The target was a BTB domain-containing protein from Coprinopsis, possibly a single domain of it.

Target sequence: MLQVPPSKEMQLYVRDHDYHWYFLTFIVESHLFCVPKYRFVEDSDVFCERYQITDGDDEHDVQSRIPLDVGLVDFRNFLKAFYPRQRTGTLELSDAEWISVLKLSTEWFFNDLRMEAIIQLTDADIGIIER

Starting antibody Fv, with each chain numbered sequentially: VH: QVQLVQSGAEVKKPGSSVKVSCKASGYIFSIYFLHWVRQAPGQGLEWIGYIFPDIDFVEYNQNFKDKATITADESTNTAYMELSSLRSEDTAFYFCARIRTPSTYWGQGTTVTVSS VL: DIQLTQSPSSLSASVGDRVTMSCKSSQSIYYSYKGQYALAWYQQKPGKAPKLLIYWNSNLASGVPSRFSGSGSGTDFTLTISSLQPEDIATYYCHQYYNGHTFGGGTKLEIK

This is the structural model for those sequences.
Amino acid sequence: MLQVPPSKEMQLYVRDHDYHWYFLTFIVESHLFCVPKYRFVEDSDVFCERYQITDGDDEHDVQSRIPLDVGLVDFRNFLKAFYPRQRTGTLELSDAEWISVLKLSTEWFFNDLRMEAIIQLTDADIGIIER
Amino acid sequence: QVQLVQSGAEVKKPGSSVKVSCKASGYIFSIYFLHWVRQAPGQGLEWIGYIFPDIDFVEYNQNFKDKATITADESTNTAYMELSSLRSEDTAFYFCARIRTPSTYWGQGTTVTVSS
Amino acid sequence: DIQLTQSPSSLSASVGDRVTMSCKSSQSIYYSYKGQYALAWYQQKPGKAPKLLIYWNSNLASGVPSRFSGSGSGTDFTLTISSLQPEDIATYYCHQYYNGHTFGGGTKLEIK
Repeated sequence: MLQVPPSKEMQLYVRDHDYHWYFLTFIVESHLFCVPKYRFVEDSDVFCERYQITDGDDEHDVQSRIPLDVGLVDFRNFLKAFYPRQRTGTLELSDAEWISVLKLSTEWFFNDLRMEAIIQLTDADIGIIER
Repeated sequence: QVQLVQSGAEVKKPGSSVKVSCKASGYIFSIYFLHWVRQAPGQGLEWIGYIFPDIDFVEYNQNFKDKATITADESTNTAYMELSSLRSEDTAFYFCARIRTPSTYWGQGTTVTVSS
Repeated sequence: DIQLTQSPSSLSASVGDRVTMSCKSSQSIYYSYKGQYALAWYQQKPGKAPKLLIYWNSNLASGVPSRFSGSGSGTDFTLTISSLQPEDIATYYCHQYYNGHTFGGGTKLEIK
């Protein structure tokens, strides 16, 4: 259902179906993480079923705080791969960071990310420049 | 130097089980995949599965899911593969290996013979 | 699951010959972040553990003679020995590590 602005004095705006993002808020060891929703919905039905995350345009999702019973460092490292800050080139994570990714992607059934972590841990020289 | 030293040859009766060990040295055992591979007499290499000891992450070849159990003991740097319900078709050389390109290291192999 | 099919199953050649053998994957094993295929070649002599020859399709492993080379694209890969030597008598296996692990059935190389 389209949301209409409250008065005729306001311009009518249409949310772009590709570039109007919704967010989730997670609690991990007393830390709050506010992250985009779309990859969680796209990449693991199991995760979304487990934490009752829907593929709707639900603005209330960002207000709901979802506790995750995982390690803070592990989750932080997982997000480095899941929502990388790197704009170009190969994703550059340490072995320790990829181990966190493997752990959480396996637990939460992020199968594509899990496969990438396995490959990264199978080769010593993949995409690592800091030697 | 990296070394993988496997337990000795085993002769077993059908229906029994066997547990093969692989003791690792010369590297940080917990943060590398350790693989098990078998080779029946006159046959090719067959991947059984691997373990990543730090997080106890194990994957199996589908053909071995009901046959093999892979475990590791980080306190002794030793991986184990147990084969259950042994049959004559399980007679083979069994290797452990650390496969991380560009480096691979293989154990010396363990012969398991299943005879009635 | 990814299957690897090697051909021929056995091969006979003379010392000095150029030898080629094939490995075909049932699906893509291309890893875009490396820009290369997750494919290795192993040499195994009787009674010995396999020895890595080639990784990432075309990279020569340390200590492996330069007469060995790997090539291929798509799902079709080739191991080449430019000038066969007597010590190259062995069985050769391809191996994929893109998703899970798979060995090909092997190509047994003999000298005429």

All structures and effects described here came from a computational model, and they are plausible predictions that no experiment has checked.

The first round swapped heavy Y to H at position 32, heavy R to N at position 98 and light Y to S at position 33. Predicted affinity rose. Heavy Y32 had made no lasting contact, whereas H32 lay against target I126 and hydrogen-bonded to the backbone of target D125 and I126. Heavy N98 grazed I126, and light S33 hydrogen-bonded to target E116, where the tyrosine had only packed.

The pose shifted as well: heavy G26 formed a backbone hydrogen bond with target I129, heavy Y27 reached target I126, and heavy R100 lost its salt bridge to target D95. The new hold on the target's 123–129 loop probably outweighed that loss, though no single swap could be credited. This design became the parent.

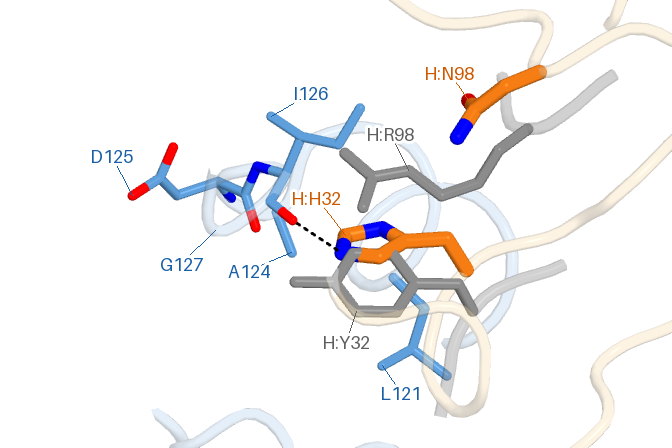
Heavy Y to H at 32 and R to N at 98 near target D125, I126 and G127, with old side chains gray, new ones orange and target residues blue. Dashes in these pictures mark polar contacts in a single prediction; the text counts only contacts that most of the models share.

Round two combined heavy F to Y at position 33 with light Y to K at position 31, and it scored far below the parent. Heavy F33 had rested on target I118 and L121, while light Y31 had touched target E116 and I119 and hydrogen-bonded to E116. The model could not place the variant reliably, so its contacts were unknown. Both swaps brought more polar groups to partly hydrophobic sites, which may have been costly.

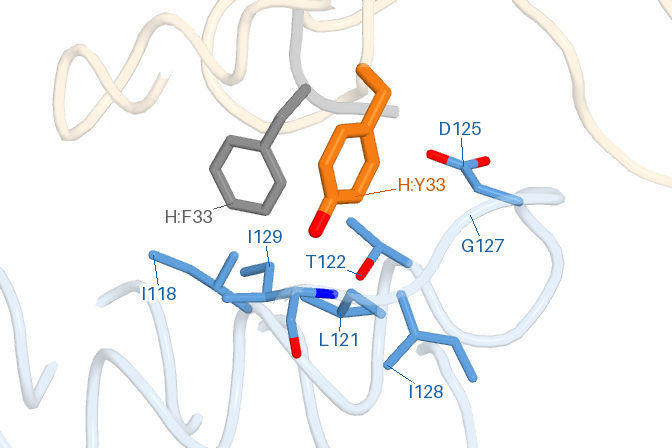
Heavy F to Y at 33, with target I118, L121 and T122.

Round three made three heavy swaps: F to I at position 33, D to E at position 54 and F to Y at position 57. Predicted affinity fell sharply, again without a trustworthy pose. In the parent, heavy D54 only brushed target I99, but heavy F33 and F57 together covered target L102, T106, I118 and L121. Altering both rings over that largely nonpolar surface seemed the likelier cause.

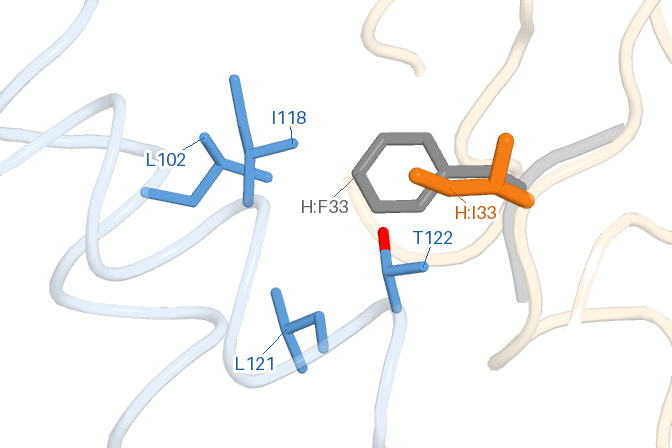
Heavy F to I at 33, laid onto the parent's pose, with target L102, I118 and L121.

In round four, heavy F to L at position 52 came with heavy R to K at position 100. The pair was computed to be favorable. Heavy L52 kept the contact with target I99 but gave up L121. Heavy R100 had touched target I126 and bonded to the backbone of A124; K100 bonded to the backbone of target L121 and lay along A124, D125 and I126.

Nearby, heavy N98 settled onto target I126, heavy P102 met target D125, and heavy T101 gained a backbone hydrogen bond with target T122. The slimmer lysine may have let CDR-H3 fit the loop more closely. Both swaps were carried forward.

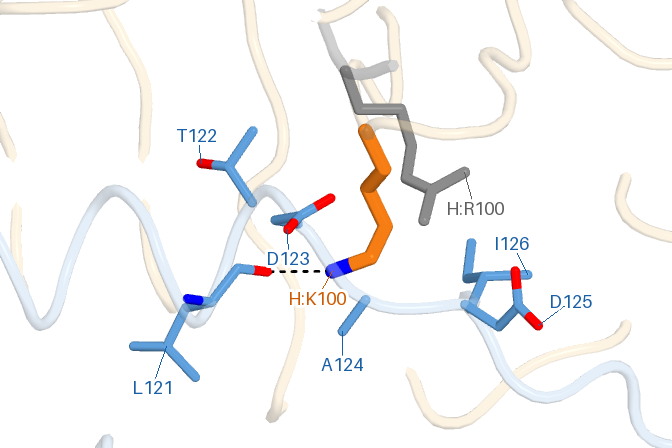
Heavy R to K at 100, with target L121, A124, D125 and I126.

Round five tried heavy I to Y at position 55, heavy K to Y at position 100 and light N to G at position 99. The result was expected to be a much weaker binder. Heavy Y55 gained a bond to the backbone of target K103 but lost the isoleucine's contact with L102. Heavy Y100 still packed on the target loop, without the lysine's bond to L121. Light G99, having no side chain, left target M115. Heavy G26 and H32 also lost their bonds to target I129 and I126, suggesting a loosened hold on the loop.

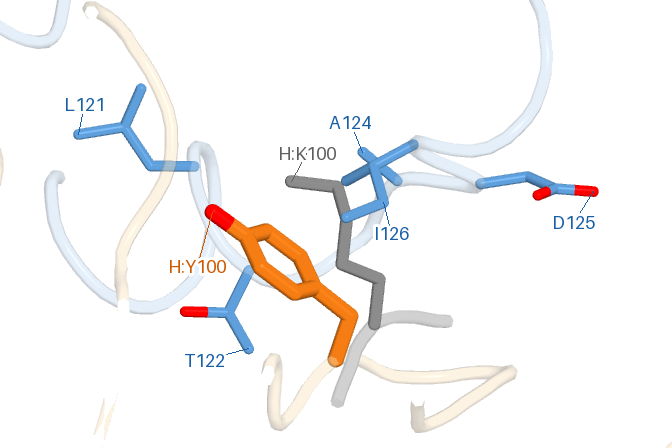
Heavy K to Y at 100, with target T122, A124 and I126.

Round six reversed an earlier swap with heavy N to R at position 98 and added light N to S at position 99. It scored below the parent. Neither new residue kept its predecessor's contact, with target I126 and M115 respectively. Heavy V2 and Y27 also came off I126, and the bond from heavy G26 to target I129 broke. A long, charged arginine probably suited the surroundings of I126 poorly, and a new salt bridge from heavy K100 to target D95 did not compensate.

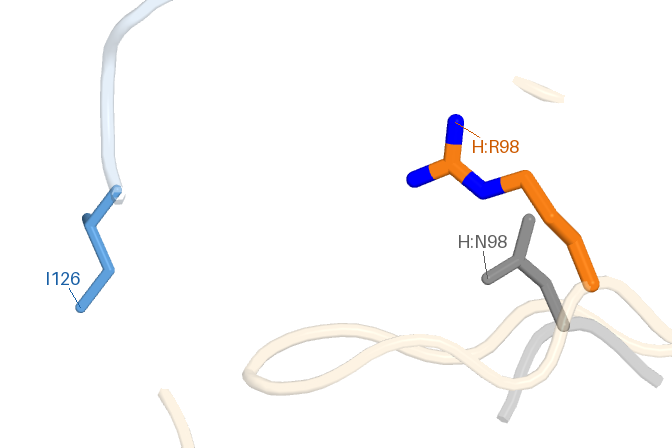
Heavy N to R at 98, with target I126.

Three heavy swaps made up round seven: Y to W at position 27, I to W at position 55 and T to Y at position 101. Together they were computed to be strongly unfavorable. Heavy W27 lost target I126, while W55 touched the same target residues as the isoleucine. Heavy Y101 kept its backbone bonds but lost the threonine's hydrogen bond to target D123. Salt bridges appeared from heavy D54 to target K103 and from heavy K100 to target D95, yet heavy G26 and H32 lost their bonds to the loop, which apparently mattered more.

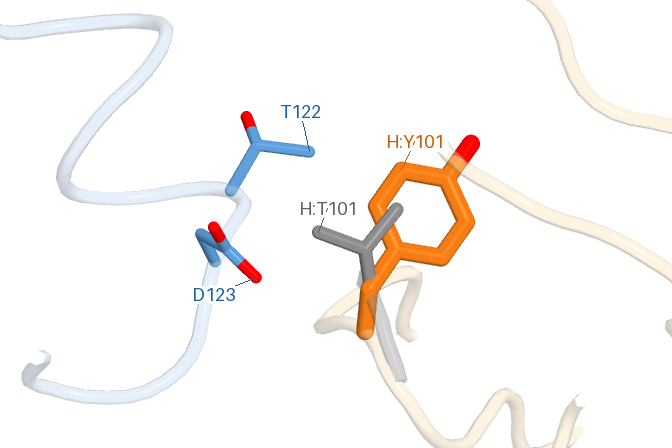
Heavy T to Y at 101, with target T122 and D123.

Round eight brought heavy D to K at position 54, light Y to V at position 31 and light N to D at position 99. This variant was expected to be a stronger binder. Heavy K54 lost the aspartate's faint touch on target I99, and light D99 stayed against target M115. Light V31 gave up the tyrosine's contacts with target E116 but kept I119, a natural partner for a small hydrophobic side chain. Light K34 gained a hydrogen bond to target Q120, perhaps because it had more room, although the contacts explained the gain only in part. This became the new parent.

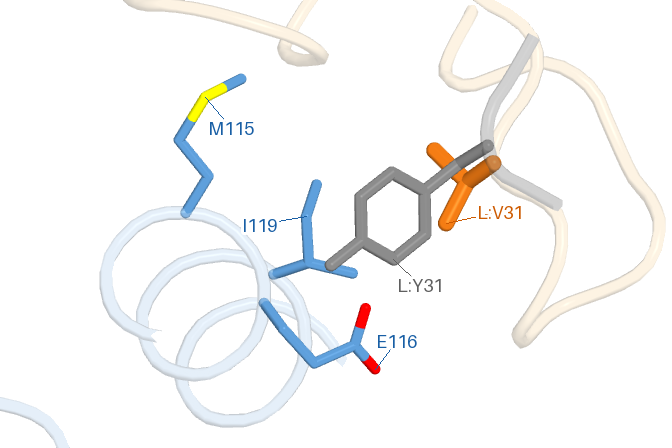
Light Y to V at 31, with target M115, E116 and I119.

Round nine paired heavy G to L at position 26 with heavy I to W at position 55, and predicted affinity fell. Heavy L26 preserved the bond to target I129, which needed only the backbone. Heavy W55 touched target I99 and K103 but missed L102, which the isoleucine had reached. Tryptophan had kept that contact in round seven, so this was an incomplete explanation; losing the glycine's flexibility may also have mattered.

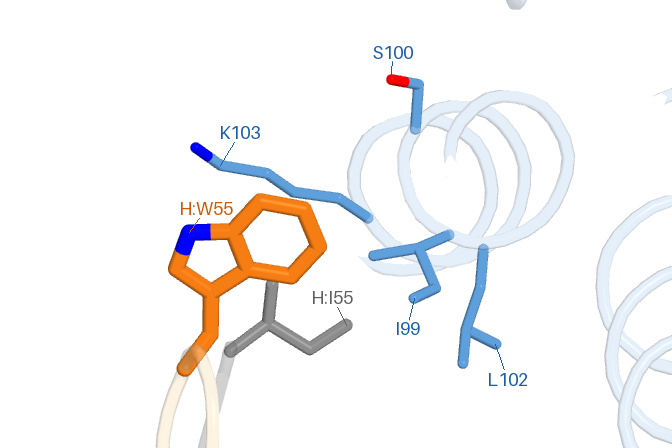
Heavy I to W at 55, with target I99, L102 and K103.

In round ten, heavy T to Y at position 101 returned alongside light K to S at position 34. The combination was computed to be unfavorable. Heavy Y101 again lacked the threonine's bond to target D123. Light K34 had packed on target I119, hydrogen-bonded to Q120 and formed a salt bridge with D123, and the short serine did none of this. That acidic residue thus lost two partners, a plausible reason for the decline. Heavy V2, G26 and Y27 also let go of the target loop.

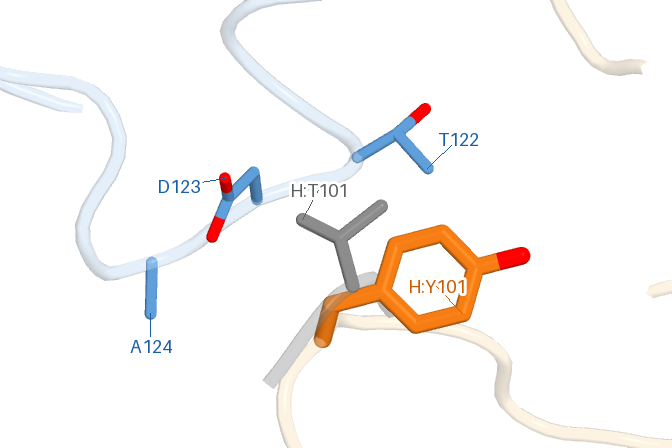
Heavy T to Y at 101, with target T122, D123 and A124.

Round eleven changed heavy I to T at position 28, heavy D to G at position 56 and heavy V to I at position 58. It scored about level with the parent, which was retained. Heavy T28 only skimmed target I129, where the isoleucine had packed, and heavy positions 56 and 58 made no lasting contact before or after. Side-chain packing on I129 therefore seemed to contribute little.

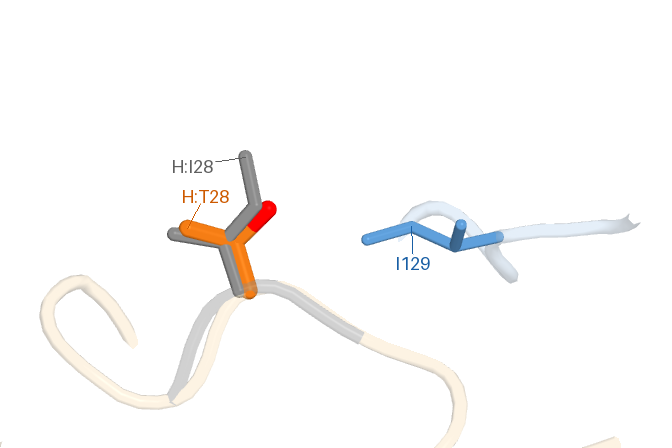
Heavy I to T at 28, with target I129.

Round twelve swapped heavy Y to L at position 27, heavy H to Y at position 32 and heavy F to A at position 57. Predicted affinity fell steeply. Heavy L27 left target I126, and Y32 merely grazed target I128, without the histidine's packing and backbone bond at I126. Heavy V2 and N98 lost I126 too. Heavy A57 was too small to cover target L102, T106 and I118 as the ring had. With two regions stripped at once, the blame could not be divided.

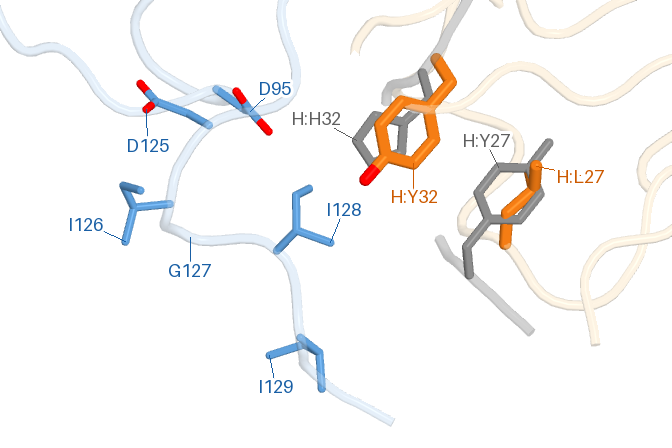
Heavy H to Y at 32 and Y to L at 27, with target I126, I128 and I129.

Round thirteen made two light swaps, K to W at position 34 and Y to S at position 97, and scored well below the parent. Light W34 lay against target I119 and Q120 but lost the lysine's hydrogen bond to Q120 and salt bridge to D123. As with serine, removing the charge probably hurt. Light S97 lost the tyrosine's faint contacts with target I119 and T122, and heavy V2, Y27 and N98 slipped off target I126.

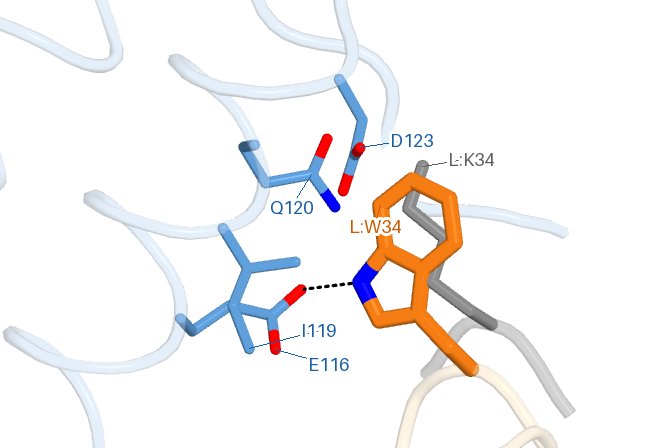
Light K to W at 34, with target I119, Q120 and D123.

Round fourteen joined heavy F to N at position 33 with heavy Y to F at position 50. A weaker binder was expected from this pair. Heavy F33 had covered target L102, I118 and L121, whereas the small, polar N33 only brushed T122. Heavy F50 packed more fully on target I118 than the tyrosine had, but apparently could not replace the missing ring.

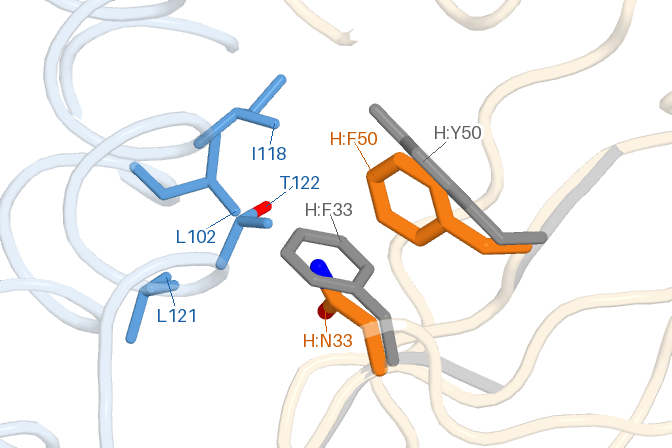
Heavy F to N at 33 and Y to F at 50, with target L102, I118, L121 and T122.

Round fifteen introduced heavy I to R at position 55, heavy E to W at position 59 and heavy Y to I at position 105. The set was computed to be highly unfavorable, and no dependable pose emerged. In the parent, heavy I55 had packed on target I99, L102 and K103, heavy E59 had formed a salt bridge with target R114, and heavy Y105 had touched target I126. Putting a positive charge near K103 and removing the partner of R114 were both possible causes.

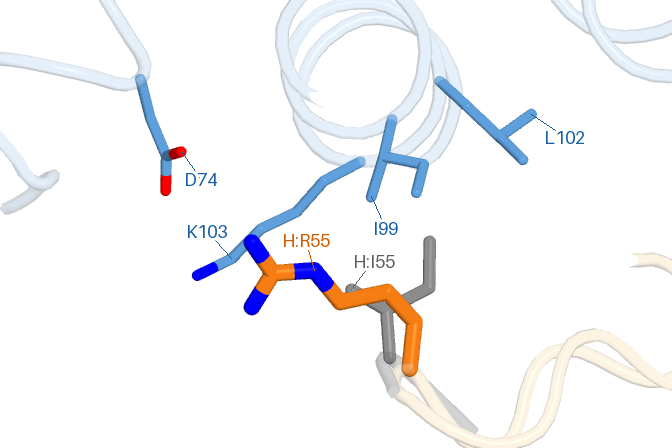
Heavy I to R at 55, with target I99, L102 and K103.

Round sixteen swapped heavy I to P at position 28 and heavy F to Y at positions 33 and 57. Predicted affinity fell by a wide margin. Heavy P28 kept target I129 and added G127. Heavy Y33 lost target L102 but bonded to the backbone of I118, while Y57 kept the phenylalanine's packing and bonded to target R114. These largely intact contacts did not explain so large a drop. Burying hydroxyls on a hydrophobic patch may have cost more than the new bonds returned, or proline may have strained CDR-H1.

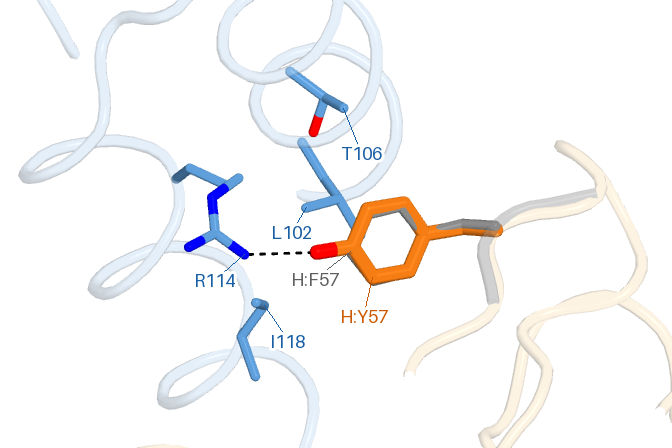
Heavy F to Y at 57, with target L102, T106, R114 and I118.

The best design overall came from round eight and kept the swaps of rounds one and four. It scored far above the start, with a confidently predicted interface.

Final sequence: VH: QVQLVQSGAEVKKPGSSVKVSCKASGYIFSIHFLHWVRQAPGQGLEWIGYILPKIDFVEYNQNFKDKATITADESTNTAYMELSSLRSEDTAFYFCANIKTPSTYWGQGTTVTVSS VL: DIQLTQSPSSLSASVGDRVTMSCKSSQSIYVSSKGQYALAWYQQKPGKAPKLLIYWNSNLASGVPSRFSGSGSGTDFTLTISSLQPEDIATYYCHQYYDGHTFGGGTKLEIK

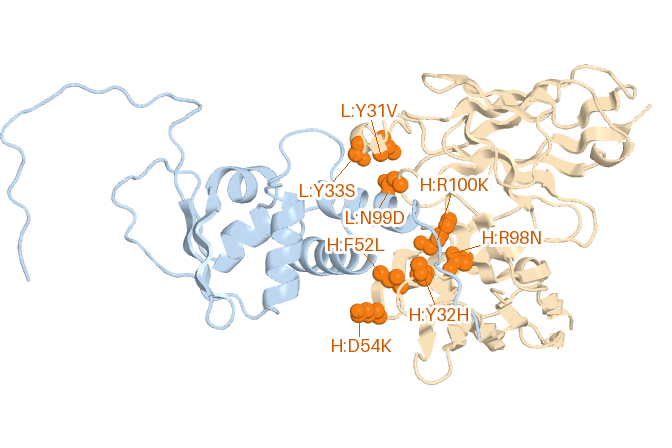
The whole final complex, with the target pale blue, the binder pale orange and side chains that differ from the start as orange spheres.

The predictions favored a binder that held both the target's helices and its following loop. Around target I126, they favored heavy V2, Y27, H32, N98, K100 and Y105, with backbone bonds from heavy H32 to target I126 and heavy G26 to target I129. The helical patch of target I99, L102, I118 and L121 was best served by nonpolar side chains: phenylalanine at heavy 33 and 57, and aliphatic residues at heavy 31, 52 and 55. Target I119 accepted a compact light V31, and target M115 was covered by light Y98 and D99. Among polar partners, the best design placed light K34, light W56 and heavy T101 at target D123, heavy E59 at target R114 and light S33 at target E116.

Since swaps always came in groups, the warnings were inferences too. The predictions disfavored designs that replaced the phenylalanines at heavy 33 or 57, even with tyrosine, enlarged heavy 55 or 101, removed the charge at light 34, or gained a salt bridge to target D95 while loosening the hold on the loop.